# Designing a minibinder for an SprT-like domain-containing protein

The target is an SprT-like domain-containing protein from a marine sediment metagenome.

Target sequence: MNRAANTRDLEVFKREFTKYQELFGLTGITVHFKFESVDGAYACLNLKYRDMVAEVILNSDPVNWSTRRGGIRGAARHEAIHLLLMRLEGEAMYRHATENSIYEAVEETVHRLENVIP

Starting binder: SLPPINIDFDKLSEYELDAYLALLVVIIIAAARTKDPEIKRELERLRREMLNSPKLQEARKKPPVPFSVKEMMEKNPDFRRTFDLVDRALEN

Predicted structure:
């Protein structure tokens, strides 16, 4: 059965996304959360790489959350993984512009990996 | 037990190889984070296979080829399965 997420779900979504953003070393990206209609998805992500700004939208329409693996938290994690991959995609696109931006992205990722490896 | 994800790197385009190089970073992070021993084992196996692939290692030496994450998720079943495995790893 379809249901709409509520504002409590939005707070869970924000917290979980931010947890993974930090884990992935992506805190240099400014994130704006929105709670709006998203056609055909539980959530979506729009990265404006040149500005280092992302828009992350939790769908406010009724959708079948009971079939979404991991529910609200799973949706947040899913979008955070997309952010990491899109950041790496963008670094490949701009690699020749500056070696320092590639180096900084790699070092940020390395530092986060060091914090989660036992 | 998890069915293995078997990727034929010799059949991948340069575009696809670059996408897999980016995914390797996420695999390393997820393998380090997961508490599920079966998922951890498969991610570590994938990491080793990718690091030992001559095709992927040669791709790292070439100029980067931009790729679309969305397109790879839609059109490459092994990429999508691997992403889903990473997602499962980080769920726990």
């Amino acid at each position: 059965m379809n249901r709409a997420a509520n504002t409590r779900d939005l707070e869970v979504f924000k917290r979980e996304f931010t947890k993974y953003q930090e884990l992935f070393g992506l805190t240099g990206i400014t994130v704006h959360f929105k709670f709006e209609s998203v056609d055909g998805a539980y959530a979506c992500l729009n990265l404006k790489y040149r500005d280092m700004v992302a828009e992350v939208i939790l769908n406010s329409d009724p959708v079948n959350w009971s079939t979404r693996r991991g529910g609200i938290r799973g949706a947040a994690r899913h979008e955070a993984i997309h952010l990491l991959l899109m950041r790496l995609e963008g670094e490949a696109m701009y690699r020749h512009a500056t070696e320092n931006s590639i180096y900084e992205a790699v070092e940020e990722t390395v530092h986060r990996l060091e914090n989660v490896i036992p | 037990s998890l069915p293995p994800i078997n990727i034929d790197f010799d059949k991948l385009s340069e575009y696809e190889l670059d996408a897999y190089l980016a995914l390797l970073v996420v695999i390393i992070i997820a393998a380090a984070r997961t508490k599920d021993p079966e998922i951890k084992r498969e991610l570590e196996r994938l990491r080793r296979e990718m690091l030992n692939s001559p095709k992927l290692q040669e791709a790292r030496k070439k100029p980067p080829v931009p790729f679309s994450v969305k397109e790879m998720m839609e059109k490459n079943p092994d990429f999508r399965r691997t992403f889903d495995l990473v997602d499962r790893a980080l769920e726990n």

All structures and binding effects here are computed estimates that only experiments could confirm.

## Helix 4 and the target's histidines

Design 1. What do K70D and M73L, both in binder helix 4, do to the starting design?

Prediction: Predicted affinity is much higher, and this design becomes the reference. Lys70 has no stable partner, whereas Asp70 hydrogen-bonds to target His82. Position 73 trades a light touch on target His82 for one on His78. The binder shifts, and its Val69 also meets target His82. The hydrogen bond plausibly helps, though neither substitution is tested alone.

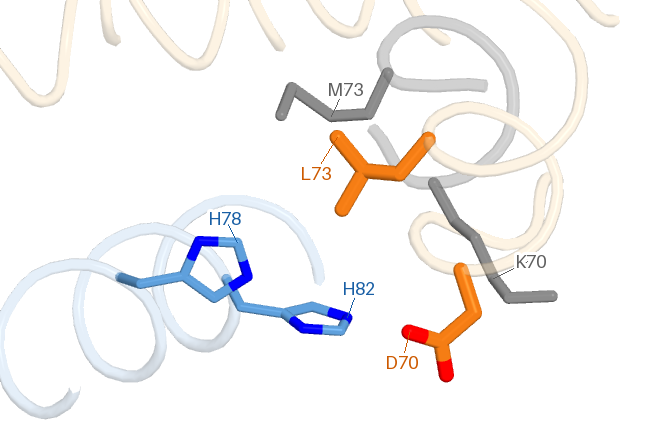
K70D and M73L, with old side chains gray, new ones orange, and target His78 and His82 blue. The close-ups each come from a single predicted structure, whose polar contacts are dashed; the text counts only contacts that most of the models share.

## Helix 1, the central loop and the C-terminal end

Design 2. How does the binder fare with I28V in helix 1 and R88I in helix 5?

Prediction: It has much lower predicted affinity. The shorter Val28 loses Ile28's contact with target Ile102. Ile88 still rests against target Arg69, without Arg88's like charge, so the lost packing may outweigh any relief from repulsion.

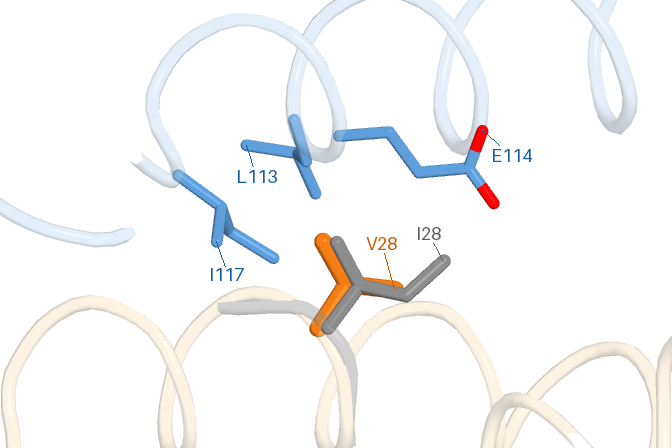
I28V with target Leu113, Glu114 and Ile117, the old binder overlaid on the new pose.

Design 3. What follows from L51V in helix 2 and F67L in the central loop, just before helix 4?

Prediction: Predicted affinity is far lower. In the reference, Leu51 grazes target Glu99, and Phe67 lies against target Glu89 and Tyr94. The variant cannot be placed reliably, so a need for the ring's broad surface is only an inference.

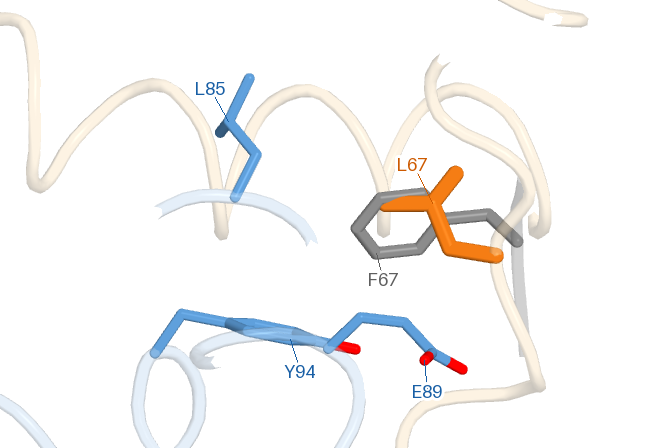
F67L overlaid on the earlier pose, with target Leu85, Glu89 and Tyr94.

Design 4. What happens with V25T in helix 1 and E91R near the C-terminus?

Prediction: The pair gives much lower predicted affinity and no dependable pose. Threonine brings a hydroxyl to where Val25 meets target Leu88 and Tyr94. Arginine reverses the charge that lets Glu91 form salt bridges with target Arg69 and Arg77. Either could be costly.

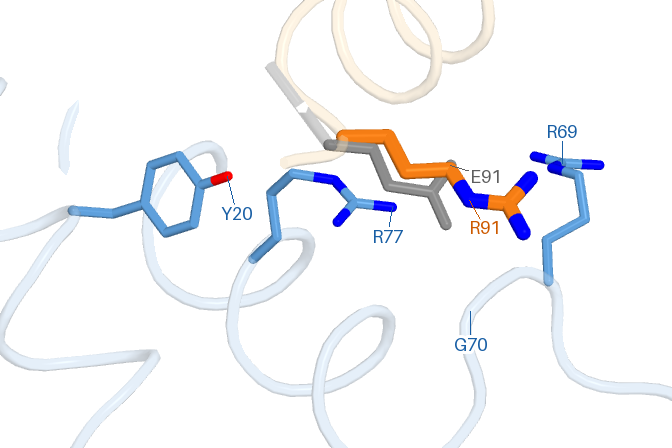
E91R with target Tyr20, Arg69 and Arg77.

Design 5. How do P64F in the central loop and V69Q in helix 4 compare with the reference?

Prediction: Predicted affinity is far lower, and the binder's placement is uncertain. Pro64 ordinarily touches target Ala92, while Val69 sits against target His82, Leu85 and Met86. Losing proline may loosen the loop, and polar glutamine probably suits that largely nonpolar patch poorly.

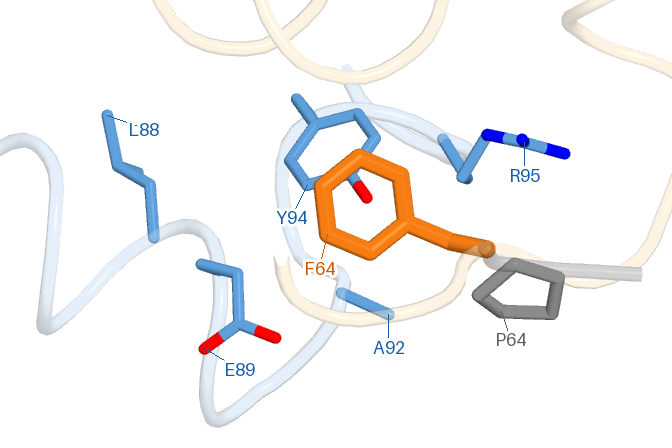
P64F overlaid on the earlier pose, with target Ala92, Tyr94 and Arg95.

## Helix 3 and the edges of the interface

Design 6. What is the effect of R60H in helix 3 with E91Y near the C-terminus?

Prediction: The result is much lower predicted affinity. His60 loses Arg60's hydrogen bond to the backbone of target Ala97. Tyr91 leans on target Gly70 and Arg77, but its neutral ring cannot replace glutamate's salt bridges.

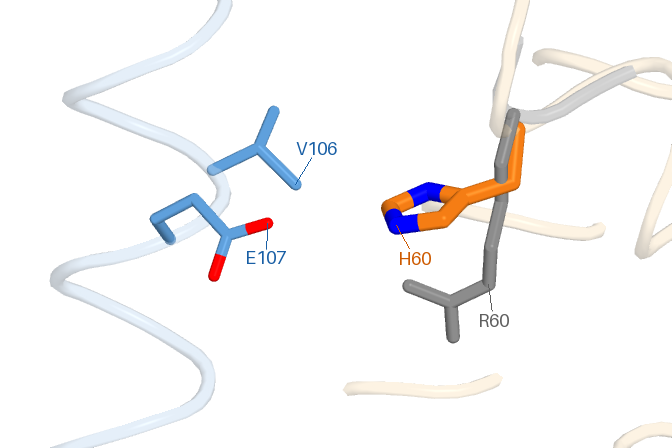
R60H with target Val106 and Glu107, the old binder overlaid on the new pose.

Design 7. What about L12Y in an N-terminal loop with R60A in helix 3?

Prediction: Predicted affinity is higher, and both substitutions join the reference. Ala60 gives up the hydrogen bond but contacts target Ile102, while position 12 has no lasting contact before or after. Binder Leu21 now reaches target Ile102, Val25 meets target Thr109, and Phe67 gains a backbone hydrogen bond to target Glu89. Since Arg60 is dispensable here, E91Y looks the likelier liability in design 6.

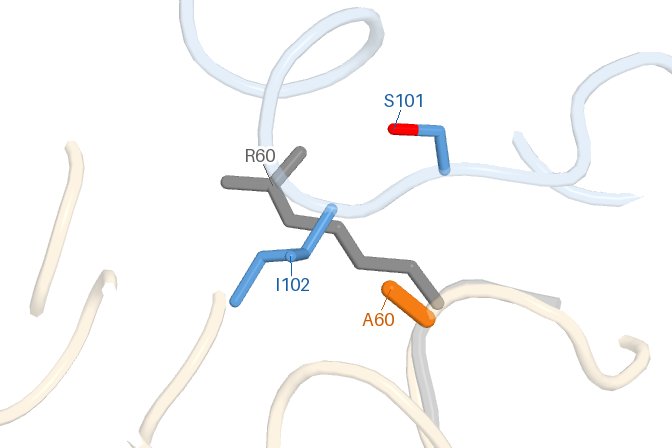
R60A with target Ser101 and Ile102, the old binder overlaid on the new pose.

## The faces of helices 1 and 5

Design 8. What comes of A22H in helix 1 and P64V in the central loop?

Prediction: Predicted affinity ends up far lower. His22 keeps alanine's contact with target Leu88 and adds hydrogen bonds to the backbone of Leu88 and Glu89. Val64 retains target Ala92 but loses His96. Extra hydrogen bonds guarantee nothing: burying histidine or losing proline's rigidity may cost more than they return.

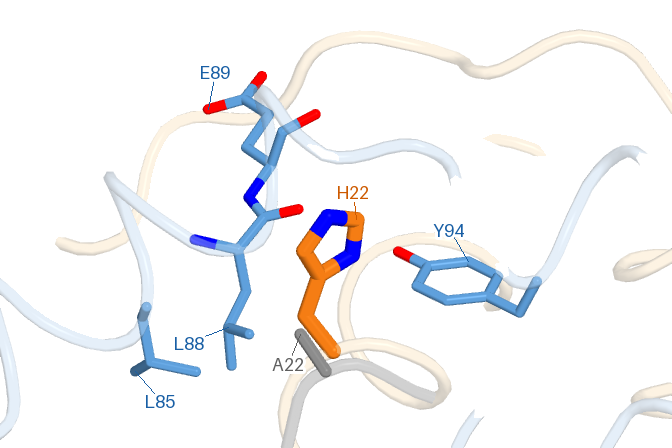
A22H with target Leu85, Leu88 and Glu89.

Design 9. How does a design with L21V in helix 1, L56R in helix 3, D87S in helix 5 and terminal N92M fare?

Prediction: Its predicted affinity is much lower, with no trustworthy pose. In the reference, Leu21 contacts target Ile102, Leu56 brushes it, and Asn92 has no steady partner. Asp87 forms salt bridges with target Arg69 and Arg77, making its lost charge one likely cause among several.

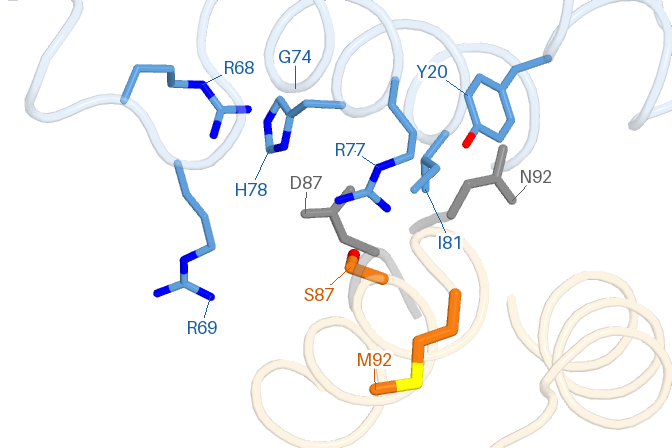
D87S and N92M with target Arg69, Arg77 and Ile81.

Design 10. What results from L23M in helix 1, E49M in helix 2, V86A in helix 5 and E91D beyond it?

Prediction: Predicted affinity is higher, and all four enter the reference. Met23 and Ala86 touch target Leu85 and Ile81, respectively, more lightly than before, and position 49 still lacks a stable contact. Asp91 forms a salt bridge with target Arg77, whereas Glu91 pairs with Arg69.

The binder also shifts. Its Val26, Pro63 and Pro66 gain target Ile81, Glu99 and His96, while its Leu21, Val25 and Ile28 leave target Ile102, Thr109 and Val110. The gain may reflect this reseating, and no single substitution can be credited.

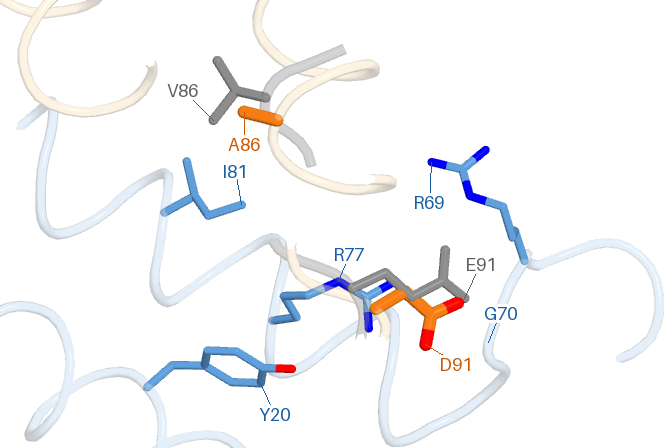
E91D and V86A with target Arg69, Arg77 and Ile81.

Design 11. What do I29F and R33K in helix 1, F67Y in the central loop and D87G in helix 5 do together?

Prediction: They leave predicted affinity far lower and the pose unresolved. In the reference, Ile29 and Arg33 cover target Phe24 and Leu23, and Phe67 meets target Glu89 and Ala92. Larger side chains at 29 and 67 may crowd these sites, while Gly87 removes an acid facing the target's arginines and may weaken the helix.

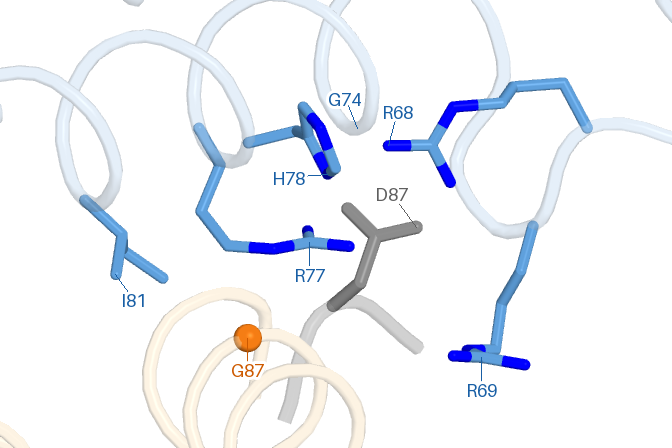
D87G with target Arg69, Arg77 and Ile81.

Design 12. How does V25I in helix 1 combine with D70A in helix 4?

Prediction: Predicted affinity is much lower. Ile25 keeps target Leu88 and adds Val106 and Thr109, but Ala70 merely grazes target His82, without the hydrogen bond. Binder Met23 settles onto target Leu85, while Val26 and Pro63 lose target Ile81 and Glu99. Taken with design 1, this suggests that Asp70 matters more than the added packing.

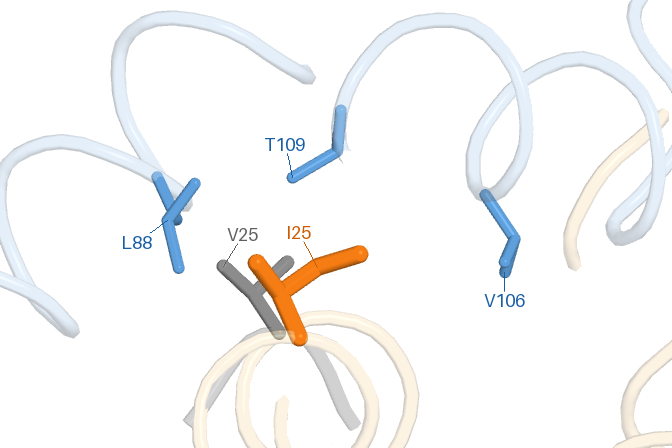
V25I with target Leu88, Val106 and Thr109, the old binder overlaid on the new pose.

## The central loop and the target's arginine patch

Design 13. What happens with V69F in helix 4 and D91R near the C-terminus?

Prediction: This design has far lower predicted affinity and no reliable placement. Val69 fits against target Leu85, Met86 and Glu89, where a ring may be too bulky. Arg91 replaces an acid paired with target Arg77, probably turning attraction into repulsion.

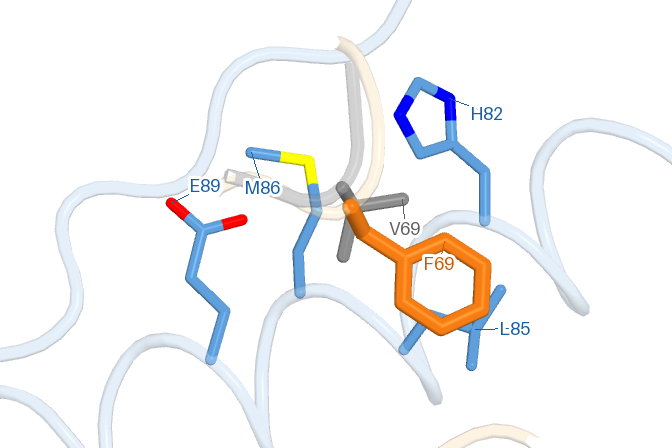
V69F overlaid on the earlier pose, with target Leu85, Met86 and Glu89.

Design 14. What follows from M23K and V25P in helix 1, P66L in the central loop and L90S in helix 5?

Prediction: Predicted affinity is much lower, and no clear pose emerges. In the reference, Met23 brushes target Leu85, Val25 meets target Leu88, and Pro66 meets target His96. Leu90 nestles among target Phe24, Arg77 and Ile81. Serine would leave that site underfilled, and proline may distort helix 1, but the effects cannot be separated.

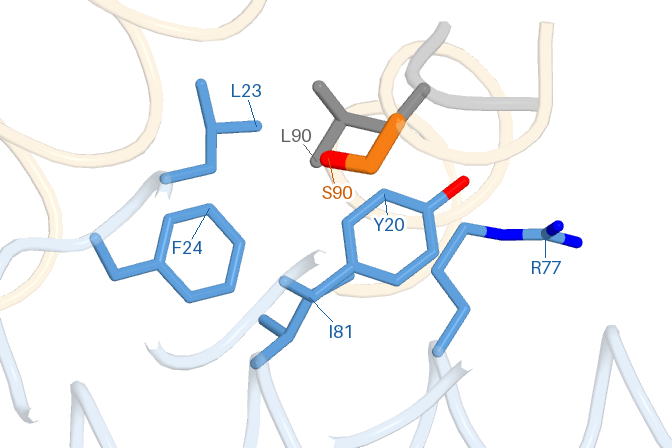
L90S overlaid on the earlier pose, with target Phe24, Arg77 and Ile81.

Design 15. How does the binder respond to P63A and F67Q, both in the central loop?

Prediction: Its predicted affinity is far lower, with an uncertain pose. Pro63 ordinarily rests on target Glu99, and Phe67 on target Glu89 and Ala92. A more flexible, more polar loop may hold these contacts poorly.

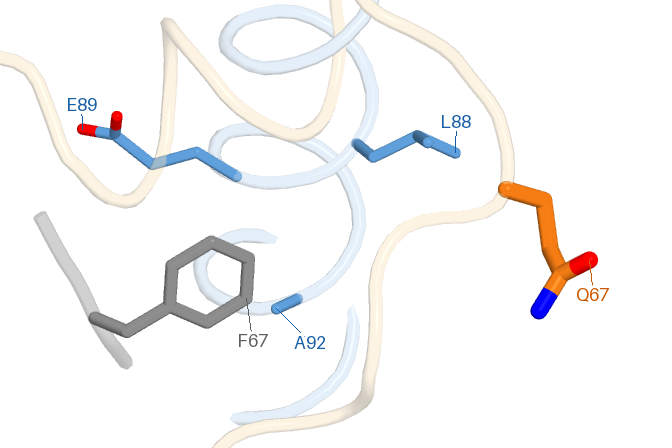
F67Q overlaid on the earlier pose, with target Leu88, Glu89 and Ala92.

Design 16. What is the effect of S53D, in the loop after helix 2, with D91E near the C-terminus?

Prediction: Predicted affinity is essentially unchanged, so the reference stays. Neither residue at 53 holds a target contact. Glu91 preserves the salt bridge to target Arg77, although binder Asp84 loses its bridge to target Arg69. Either acid seems acceptable at 91.

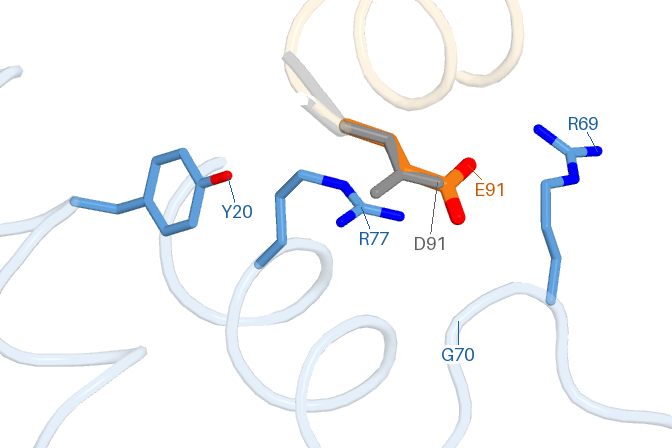
D91E with target Tyr20, Arg69 and Arg77.

Design 17. What do P64Y and F67N do in the central loop?

Prediction: They make predicted affinity much lower. Tyr64 keeps target Ala92 and exchanges Arg95 for Glu89, while Asn67 only skims target Glu89. The binder shifts: its Leu21, Met23 and Val25 gain target Ile102, Leu85 and Val106, but its Ala22, Val26 and Ile29 lose target Leu88, Ile81 and Phe24. The loop may therefore help to position helix 1.

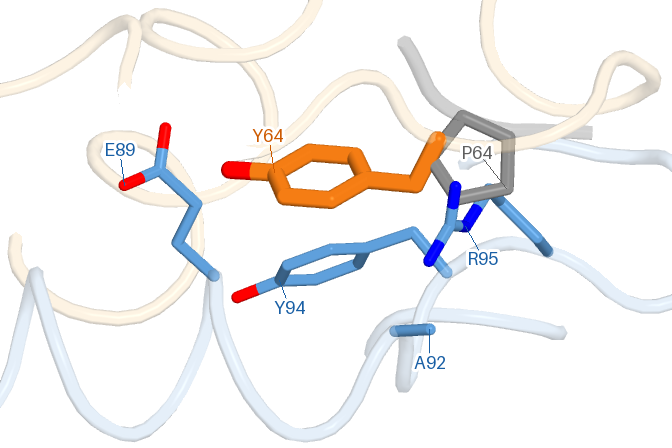
P64Y with target Glu89, Ala92 and Arg95, the old binder overlaid on the new pose.

## The whole interface

Design 10 is the best overall, with a confidently modelled interface and much higher predicted affinity than the start. It carries L12Y, L23M, E49M, R60A, K70D, M73L, V86A and E91D.

Final binder: SLPPINIDFDKYSEYELDAYLAMLVVIIIAAARTKDPEIKRELERLRRMMLNSPKLQEAAKKPPVPFSVDEMLEKNPDFRRTFDLADRALDN

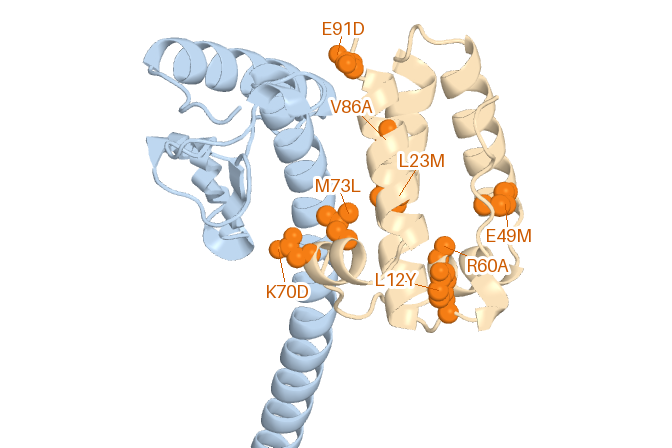
The final complex, with the target pale blue, the binder pale orange, and side chains that differ from the start as orange spheres.

Because substitutions always come in groups, preferences at single positions are inferences. The predictions favor a nonpolar binder face, made of Ala22, Val25, Val26, Ile29, Phe79, Phe83 and Leu90, over target Phe24, Ile81, Leu84, Leu85 and Leu88. They favor prolines at 63, 64 and 66 and phenylalanine at 67, along the target stretch from Glu89 to Glu99. In helix 4, compact Val69 suits target Leu85 and Met86, and Asp70 supplies a hydrogen bond to target His82. Target Arg69 and Arg77 are best met by acids: aspartate at 87, and aspartate or glutamate at 91.

The predictions disfavor neutralizing or reversing those charges, replacing Phe67 or the loop prolines, and putting polar or bulkier side chains at binder positions 22, 25 and 69.